# Changing an antibody Fv against actin-related protein 2/3 complex subunit 3

The target is actin-related protein 2/3 complex subunit 3: MPAYHSEIEEFQRQVGNMAILPLRTKVRGPAPSVNADNDIIDESLYYFKANVFFRTYEVKSEVDRVLIYITLYITECLKKLARCTSKEQGQQELYAMAIAKFDIPGDAGFPLNSVYSKPDNADLMREYLLQLRQETGYRVLEKVFDTTDDKPNKWWICFARKRFMEKSLSGPGQ

The starting Fv, numbered sequentially along each chain, is: VH: EVQLVESGGGLVQPGGSLRLSCAASEFTLSDYEMSWVRQAPGKGLEWVSVIYFDGDADYADSVKGRFTISRDSSKNTLYLQMNSLRAEDTAVYYCARLLLQLRFDYWGQGTLVTVSS VL: DIQMTQPPSPLFASVGDRVTITCRASQSIIVALAWYQQKPGKAPKLLIYKANTLQSGVPSRFSGSGSETEFTLTISSLQPDDFATYYCQQAYSVPYTFGQGTKVEIK

Co-folded model of the target and the binder:
């Protein structure tokens, strides 16, 4: 069965070879805030449980590179939340993880340098990825802690050990 | 080398207006969030305003409705329009670059605004 | 609004001393804290962000620690260039707020 790709075809700006896409978000950053029904993070979450199993994935566009990054980051969120005992702890842990030092395309530790370009403006790339990380974290938190009992939803947590494209943003052995 | 150079400070009467400018060099100002931070003589630092990537802004309560932050991408310049100035607005005004909404990594030299009869 | 509290100034020290400056937030800011150095007549200079990350070009004798509401800036061996005022600043939410400053003066 083929992997899912983004149905978003248009974008105005990019950083490196990643599209800067509008987000349904209150998080400030390079992506404009929009009041849309569906954005790239919604798509990534919708496709996640199918796409996360693929060992290979054909990059078809600058938008797909955003989908790939978000898919890898959802896995990092699930790893973190698997060790949390409450939604409040989860929110704090995901915020701290989002703003922690992370590699960007061109850094030695970035897992997909073969398909991502080093950006001309590294700061703009970090700002955009930070915006994506924060908003994705908020949405994954709501998926995982979707009831009032502070127990994580096992139908999300069970994917925490999957490795989309055999890669991880947390690097080897993490 | 990143540089931020403020100008437009001076002596102004209470109720007057002043526009501060901050010229940026070695980076594209519209790729960053930018702030004004002020320091009254002998006092600590007080954040005044921020302009975001999309041109939206936030203000300290003490200046809301009187001050307007803006930028001109073609001139690579940040502005602070200050209206209805009060004596308590007397300060050195710094232009600062906000990175990742976590730190002010570069600051200008500051420009002094004095509001006095 | 999040209030940032620093100890009363001045803090007296000698060259070679280990200097610790504290900062307390009125509510959790997790790790969204920065430290600045300011000398008279000069703009502030960023030293530390995210509570413990050293800014590029800042000497390694400066370090930061803490989380949630309690933070410290440490100068491991005070140098003559380090006599200055130090501000903490929370970056968790607008309005961004600074501590009142802690002036390090020669003993």
């Amino acid at each position: 069965m083929p992997a899912y790709h983004s149905e978003i075809e248009e974008f105005q700006r990019q950083v490196g070879n990643m599209a800067i896409l509008p987000l349904r978000t209150k998080v400030r950053g390079p992506a404009p805030s929009v009041n849309a029904d569906n954005d790239i993070i919604d798509e990534s979450l919708y496709y996640f449980k199918a796409n996360v199993f693929f060992r290979t994935y054909e990059v078809k566009s600058e938008v797909d590179r955003v989908l790939i990054y978000i898919t890898l980051y959802i896995t990092e969120c699930l790893k973190k939340l698997a060790r949390c005992t409450s939604k409040e702890q989860g929110q704090q842990e995901l915020y701290a993880m989002a703003i922690a030092k992370f590699d960007i395309p061109g850094d030695a530790g970035f897992p997909l340098n073969s398909v991502y370009s080093k950006p001309d403006n590294a700061d703009l790339m970090r700002e955009y990825l930070l915006q994506l990380r924060q908003e994705t974290g908020y949405r994954v938190l709501e998926k995982v802690f979707d009831t009032t009992d502070d127990k994580p939803n096992k139908w999300w947590i069970c994917f925490a050990r999957k490795r989309f494209m055999e890669k991880s943003l947390s690097g080897p052995g993490q | 080398e990143v540089q931020l150079v403020e100008s437009g400070g001076g002596l102004v009467q209470p109720g007057g207006s002043l526009r501060l400018s901050c010229a940026a060099s070695e980076f594209t100002l519209s790729d960053y969030e930018m702030s004004w931070v002020r320091q009254a003589p002998g006092k600590g630092l007080e954040w005044v305003s921020v302009i975001y990537f999309d041109g939206d802004a936030d203000y300290a309560d003490s200046v809301k409705g009187r001050f307007t932050i803006s930028r001109d991408s073609s001139k690579n310049t940040l502005y602070l329009q200050m209206n209805s100035l009060r004596a308590e607005d007397t300060a050195v005004y710094y232009c600062a670059r906000l990175l990742l909404q976590l730190r002010f990594d570069y600051w200008g030299q500051g420009t002094l605004v004095t509001v006095s009869s | 609004d999040i209030q940032m509290t620093q100890p009363p100034s001045p803090l007296f020290a000698s060259v070679g001393d280990r200097v610790t400056i504290t900062c307390r937030a009125s509510q959790s800011i997790i790790v969204a804290l920065a430290w600045y150095q300011q000398k008279p007549g000069k703009a502030p200079k960023l030293l530390i962000y995210k509570a413990n990350t050293l800014q590029s070009g800042v000497p390694s004798r400066f370090s930061g620690s803490g989380s949630e509401t309690e933070f410290t800036l440490t100068i491991s061996s005070l140098q003559p260039d380090d006599f200055a005022t130090y501000y903490c600043q929370q970056a968790y939410s607008v309005p961004y707020t600074f501590g009142q400053g802690t002036k390090v003066e020669i003993k």

All structures and binding outcomes below are computed predictions, not measurements.

## 1. Heavy F53V + L102I

The first step alters heavy F53, which rests against target G29, P30 and E127, and heavy L102, which meets target I99. In comparison to the starting design, the binder carrying F53V + L102I shows a large loss of predicted affinity. No reliable binding mode emerges. Valine may be too short to replace the ring, although the isoleucine could also contribute.

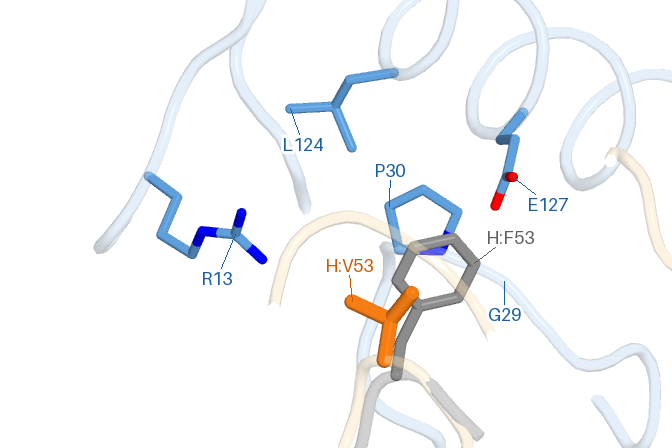
Heavy F53V is shown near target G29, P30 and E127, with the old side chain gray, the new one orange and target residues blue. In every panel, a dashed line is a polar contact in that particular model; the text follows the consensus of the predictions, so the two can differ.

## 2. Light A91L + Y96W

Light A91 grazes target Y95, while light Y96 has no consistent target contact. Swap in A91L + Y96W and the Fv ends up a stronger predicted binder, becoming the current lead. Leucine still only grazes target Y95, tryptophan finds no steady partner, and heavy Q101 loses its hydrogen bond to the target R28 backbone. These contacts do not explain the gain.

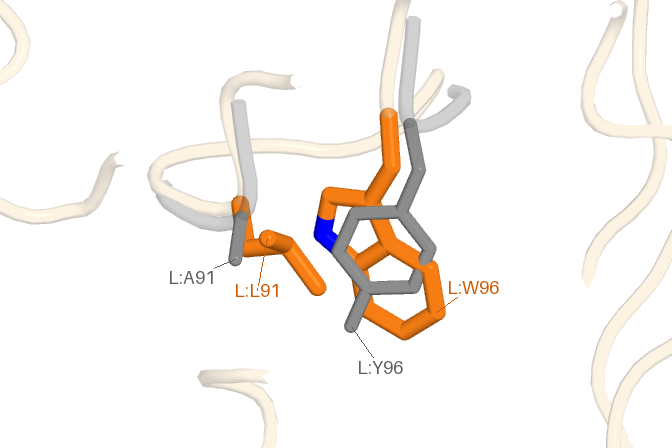
Light A91L + Y96W is shown, with no target residue near enough to draw.

## 3. Heavy D31G + Y52F + L100I

Heavy D31 hydrogen-bonds to target N121, and heavy Y52 lies against target R28. Heavy L100 contacts target R126, E127 and L130, and its backbone hydrogen-bonds to that glutamate. It seems that D31G + Y52F + L100I, when placed in the current lead, is highly unfavorable to predicted binding. The Fv cannot be placed with confidence. Isoleucine branches close to the backbone and might disturb the bond there, but its effect is not isolated.

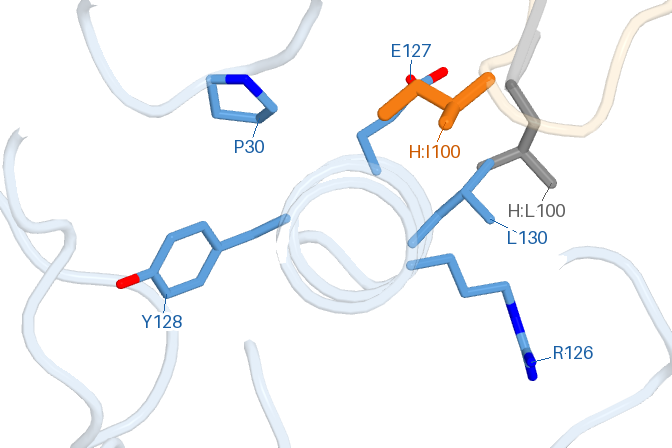
Heavy L100I is laid onto the earlier design's pose, near target R126, E127 and L130.

## 4. Heavy L100I + L102I + light I30K

Heavy L100 sits against target R126, E127 and L130, heavy L102 against target I99, and light I30 against target Q92 and Y95. Compared with the current lead, the binder carrying all three changes shows a steep loss of predicted affinity. Its position on the target is uncertain. Reshaping two leucines and charging a nonpolar contact could each spoil the packing.

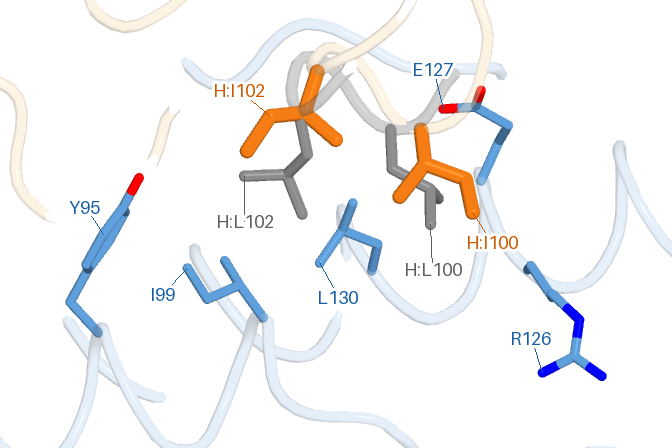
Heavy L100I + L102I appears with target Y95, I99, R126, E127 and L130.

## 5. Heavy D58P

Heavy D58, in CDR-H2, forms a salt bridge with target R28. Swap in D58P and the Fv ends up a weaker predicted binder. Proline makes no steady contact, while target R28 gains a salt bridge with heavy D54, packing with heavy D56 and a backbone hydrogen bond with heavy Q101. These apparently fail to offset the lost aspartate or the constraint proline puts on the backbone.

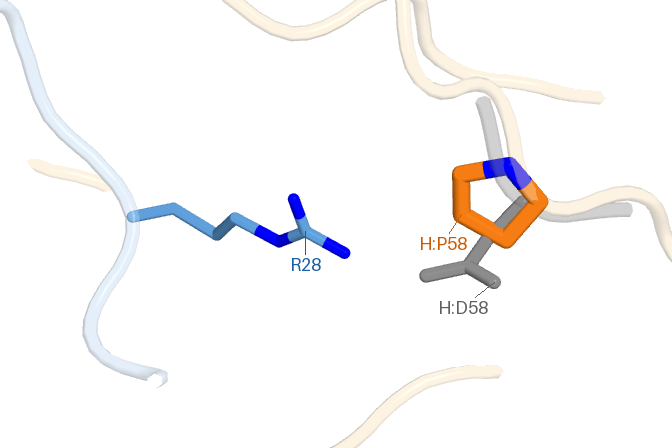
Heavy D58P is shown beside target R28.

## 6. Heavy L102Y

Heavy L102, in CDR-H3, touches I99 on a target helix. It seems that L102Y, placed in the current lead, is unfavorable to predicted binding. Yet tyrosine hydrogen-bonds to target Y95 and Q134 and lies against Y95, I99 and L130, and further polar contacts appear elsewhere. The contacts do not explain the loss, though accommodating a larger, more polar group may carry a cost.

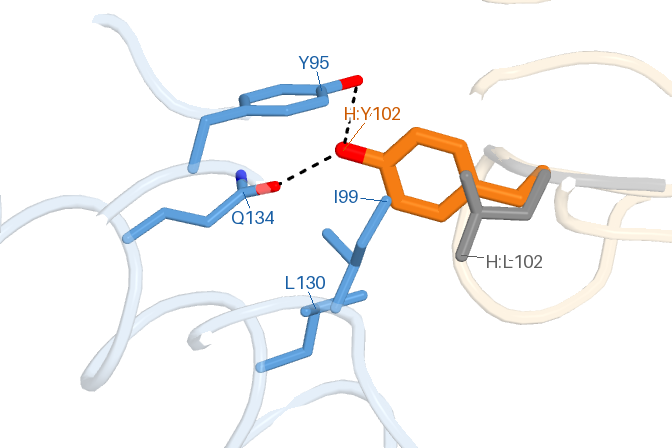
Heavy L102Y is shown among target Y95, I99, L130 and Q134.

## 7. Heavy L98N + light A32M

Heavy L98 only brushes target E127, and light A32 sits against target Y95. Relative to the current lead, the binder carrying L98N + A32M shows a large drop in predicted affinity. No dependable complex results. Methionine may crowd target Y95, or asparagine may remove nonpolar support from CDR-H3.

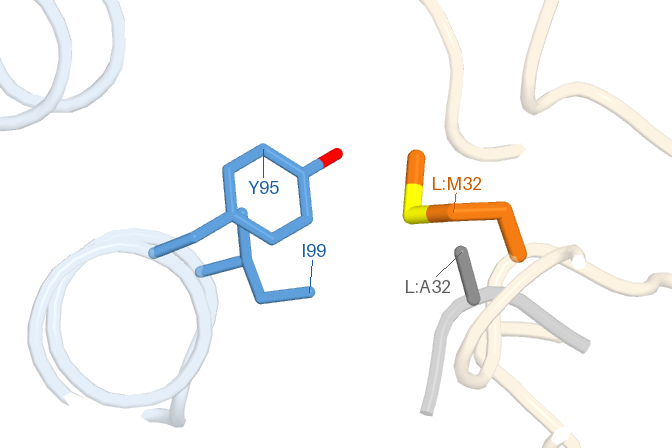
Light A32M appears with target Y95 and I99.

## 8. Heavy F53M + R97D

Heavy F53 covers target G29, P30 and E127, while heavy R97 makes a salt bridge with target D123. Swap in F53M + R97D and the Fv is expected to bind far more weakly. Its placement is unresolved. Reversing the charge opposite target D123 plausibly creates repulsion, although losing the ring may also matter.

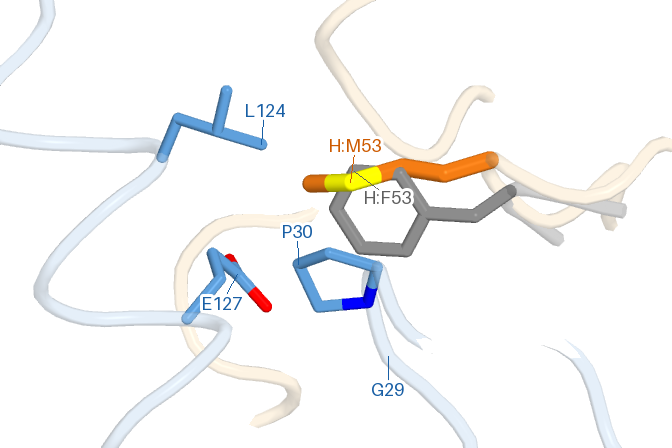
Heavy F53M is shown near target G29, P30, L124 and E127.

## 9. Heavy F53Q

This step changes only heavy F53, the ring against target G29, P30 and E127. In the current lead, F53Q appears unfavorable to predicted binding. Glutamine keeps contact with target P30 and hydrogen-bonds to E127, but no longer packs against G29. A flexible amide probably covers this surface less well than a flat, nonpolar ring.

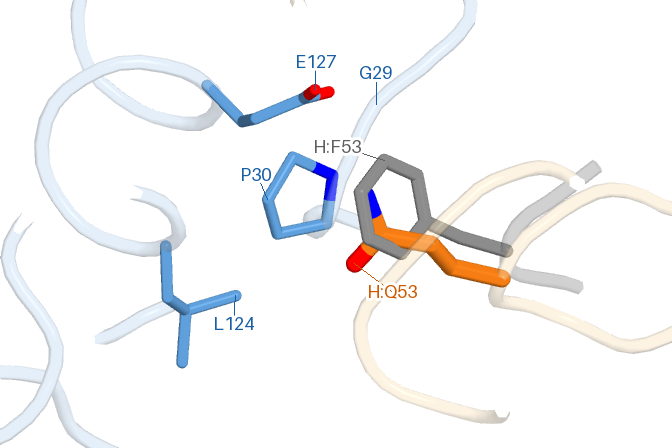
Heavy F53Q appears with target G29, P30, L124 and E127.

## 10. Light Y92N

Light Y92, in CDR-L3, leans on target Y95. In comparison to the current lead, the binder carrying Y92N shows a large loss of predicted affinity. This single change leaves no trustworthy binding mode, suggesting that the contact between the aromatic residues is an anchor a small amide cannot replace.

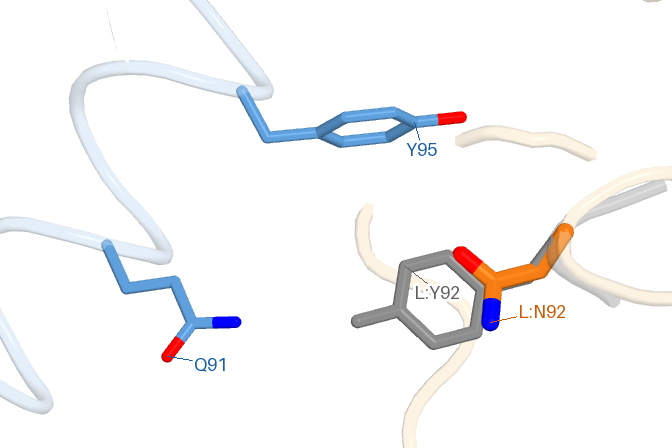
Light Y92N is shown near target Q91 and Y95.

## 11. Heavy R103F

Heavy R103, in CDR-H3, has no persistent contact with the target. Swap in R103F and the Fv ends up a stronger predicted binder, so the change joins the current lead. Phenylalanine has no steady target contact either, leaving the gain unexplained by contacts. It might support the loop or the pairing of the heavy and light chains.

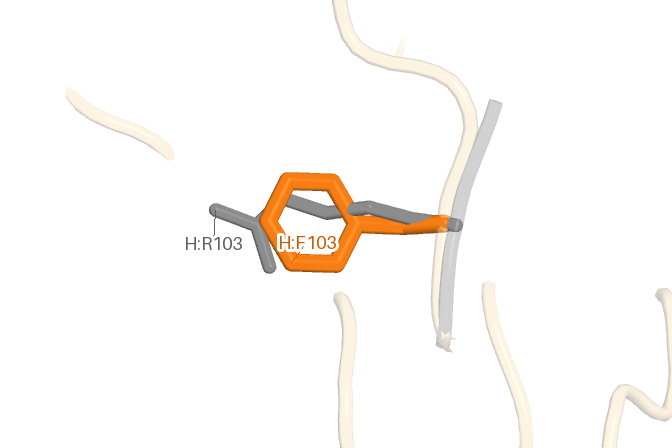
Heavy R103F is shown, with no target residue close enough to include.

## 12. Heavy D31T + R97L

Heavy D31 now only skims target N121 and L124, while heavy R97 retains its salt bridge with target D123. It seems that D31T + R97L, placed in the current lead, is strongly unfavorable to predicted binding. No convincing complex emerges. As in step 8, the missing salt bridge is a likely cause, but neither step changes the arginine alone.

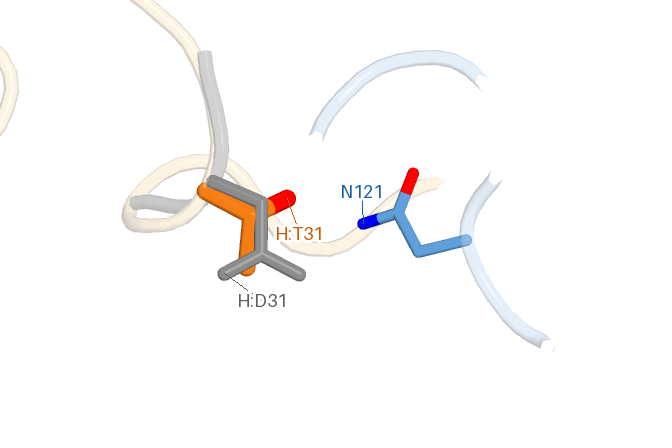
Heavy D31T is shown beside target N121.

## 13. Heavy Y52E

Heavy Y52 lies against R28 in a target loop. Compared with the current lead, the binder carrying Y52E shows a sharp fall in predicted affinity. Glutamate keeps that contact and adds a salt bridge, but heavy D56 loses its own bridge to target R28. A close approach of like charges, heavy E33 and target E127, also disappears. Another acid may merely compete for the arginine while sacrificing a useful aromatic surface.

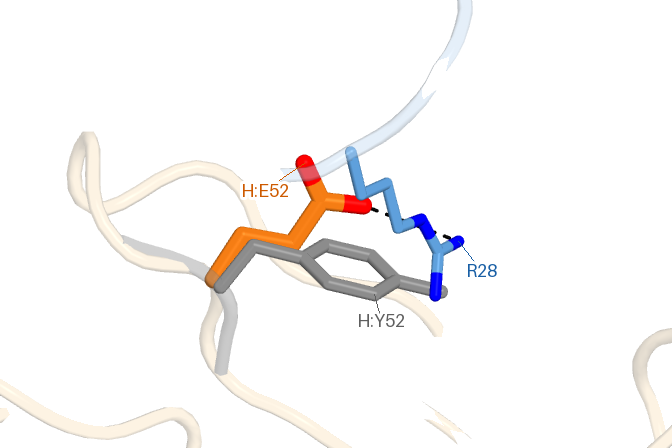
Heavy Y52E appears with target R28.

## 14. Heavy Y32D

Heavy Y32, in CDR-H1, both packs against and hydrogen-bonds to target D123. Swap in Y32D and the Fv ends up a far weaker predicted binder than the current lead. It has no well-defined placement. Aspartate removes the ring and its hydroxyl donor, and probably repels target D123.

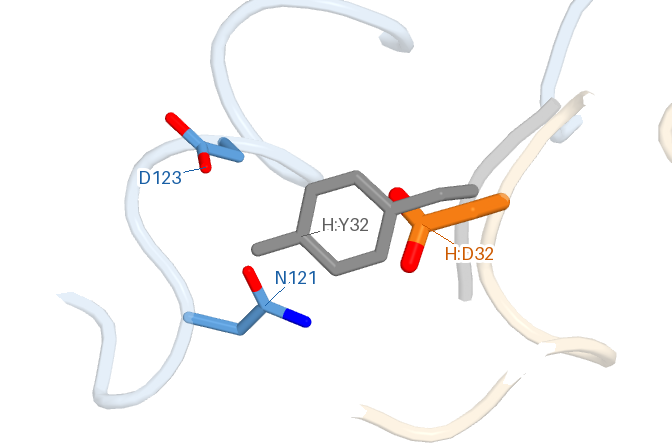
Heavy Y32D is shown near target N121 and D123.

## 15. Heavy F53Y

Heavy F53 now contacts target G29, P30, L124 and E127. Placed in the current lead, F53Y seems unfavorable to predicted binding. Tyrosine adds a hydrogen bond to target E127 and loses the packing with L124. As with glutamine, the new bond brings no net benefit, suggesting that this site prefers a wholly nonpolar ring.

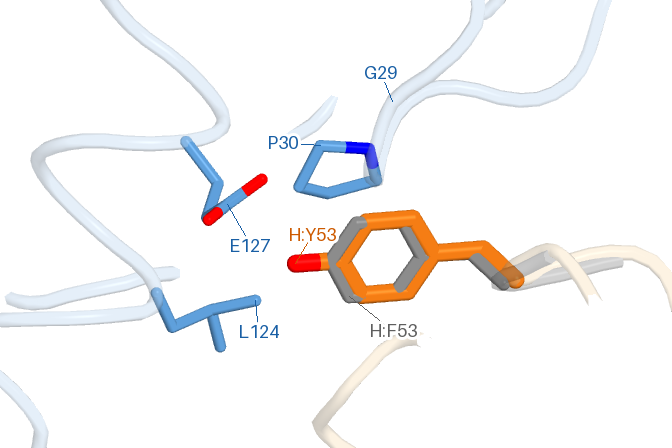
Heavy F53Y is shown among target G29, P30, L124 and E127.

## 16. Heavy E33Q + L99M + light V94L

Heavy E33 sits near the like charge of target E127, heavy L99 rests on target D123, and light V94 has no regular target contact. In comparison to the current lead, the binder carrying these changes shows a gain in predicted affinity, and all three are kept. Glutamine lightly touches target R28 and E127, methionine preserves the contact with target D123, and leucine finds no steady partner. Relief of repulsion is a plausible reason, although no change is tested separately.

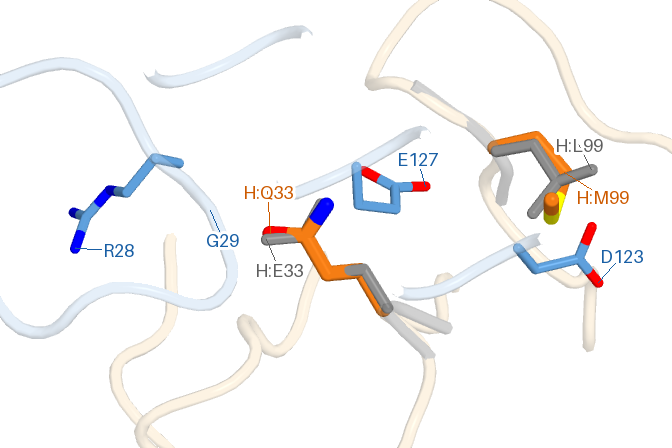
Heavy E33Q + L99M appears with target R28, G29, D123 and E127.

## 17. Heavy Y32F + D56Y + Q101E

Heavy Y32 touches and hydrogen-bonds to target D123. Heavy D56 and Q101 both lie against target R28, the first forming a salt bridge and the second a hydrogen bond to its backbone. Swap in Y32F + D56Y + Q101E and the Fv is predicted to bind far more weakly than the current lead.

Phenylalanine meets target D123, L124 and E127 without a hydrogen bond, tyrosine has no steady contact, and glutamate only grazes target R28. Heavy D58 also loses its salt bridge, and light A32 its packing against target Y95. New contacts from heavy D31, F53 and M99 apparently cannot compensate for the lost polar network.

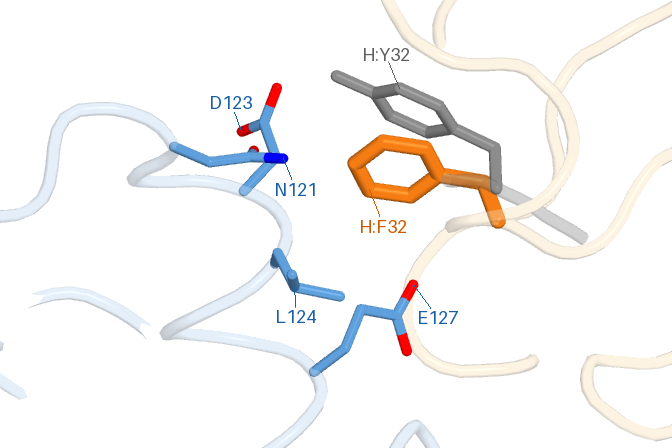
Heavy Y32F is shown near target N121, D123, L124 and E127.

## The resulting design and the target's preferences

The best design comes from step 16 and carries heavy E33Q + L99M + R103F and light A91L + V94L + Y96W. It is predicted to bind far better than the starting Fv, with a confidently modelled interface.

Its sequence is: VH: EVQLVESGGGLVQPGGSLRLSCAASEFTLSDYQMSWVRQAPGKGLEWVSVIYFDGDADYADSVKGRFTISRDSSKNTLYLQMNSLRAEDTAVYYCARLMLQLFFDYWGQGTLVTVSS VL: DIQMTQPPSPLFASVGDRVTITCRASQSIIVALAWYQQKPGKAPKLLIYKANTLQSGVPSRFSGSGSETEFTLTISSLQPDDFATYYCQQLYSLPWTFGQGTKVEIK

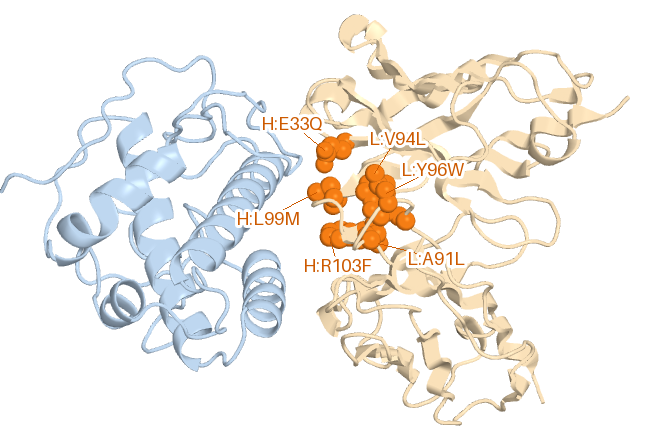
The whole final complex shows the target in pale blue and the binder in pale orange, with side chains that differ from the start as orange spheres.

The predictions favor surrounding target R28 with aromatic heavy Y52, acidic D56 and D58, and neutral Q101, while heavy F53 lays a nonpolar ring over target G29 and P30. At target D123 they favor the hydrogen-bond donor heavy Y32, packing from heavy M99 and probably the positive charge of heavy R97. Near target E127, the preferred design has heavy L100 and an uncharged heavy residue 33.

The target helix bearing Y95 and I99 appears to want aromatic light Y92 and compact nonpolar groups at light I30, V31 and A32 and heavy L102, with light K50 bonding to the target backbone. Predicted gains come with these contacts largely preserved and with nonpolar changes at their margins. The predictions argue against placing acids opposite target D123 or E127, replacing contacting rings with smaller polar groups, or trading a good nonpolar fit for extra hydrogen bonds.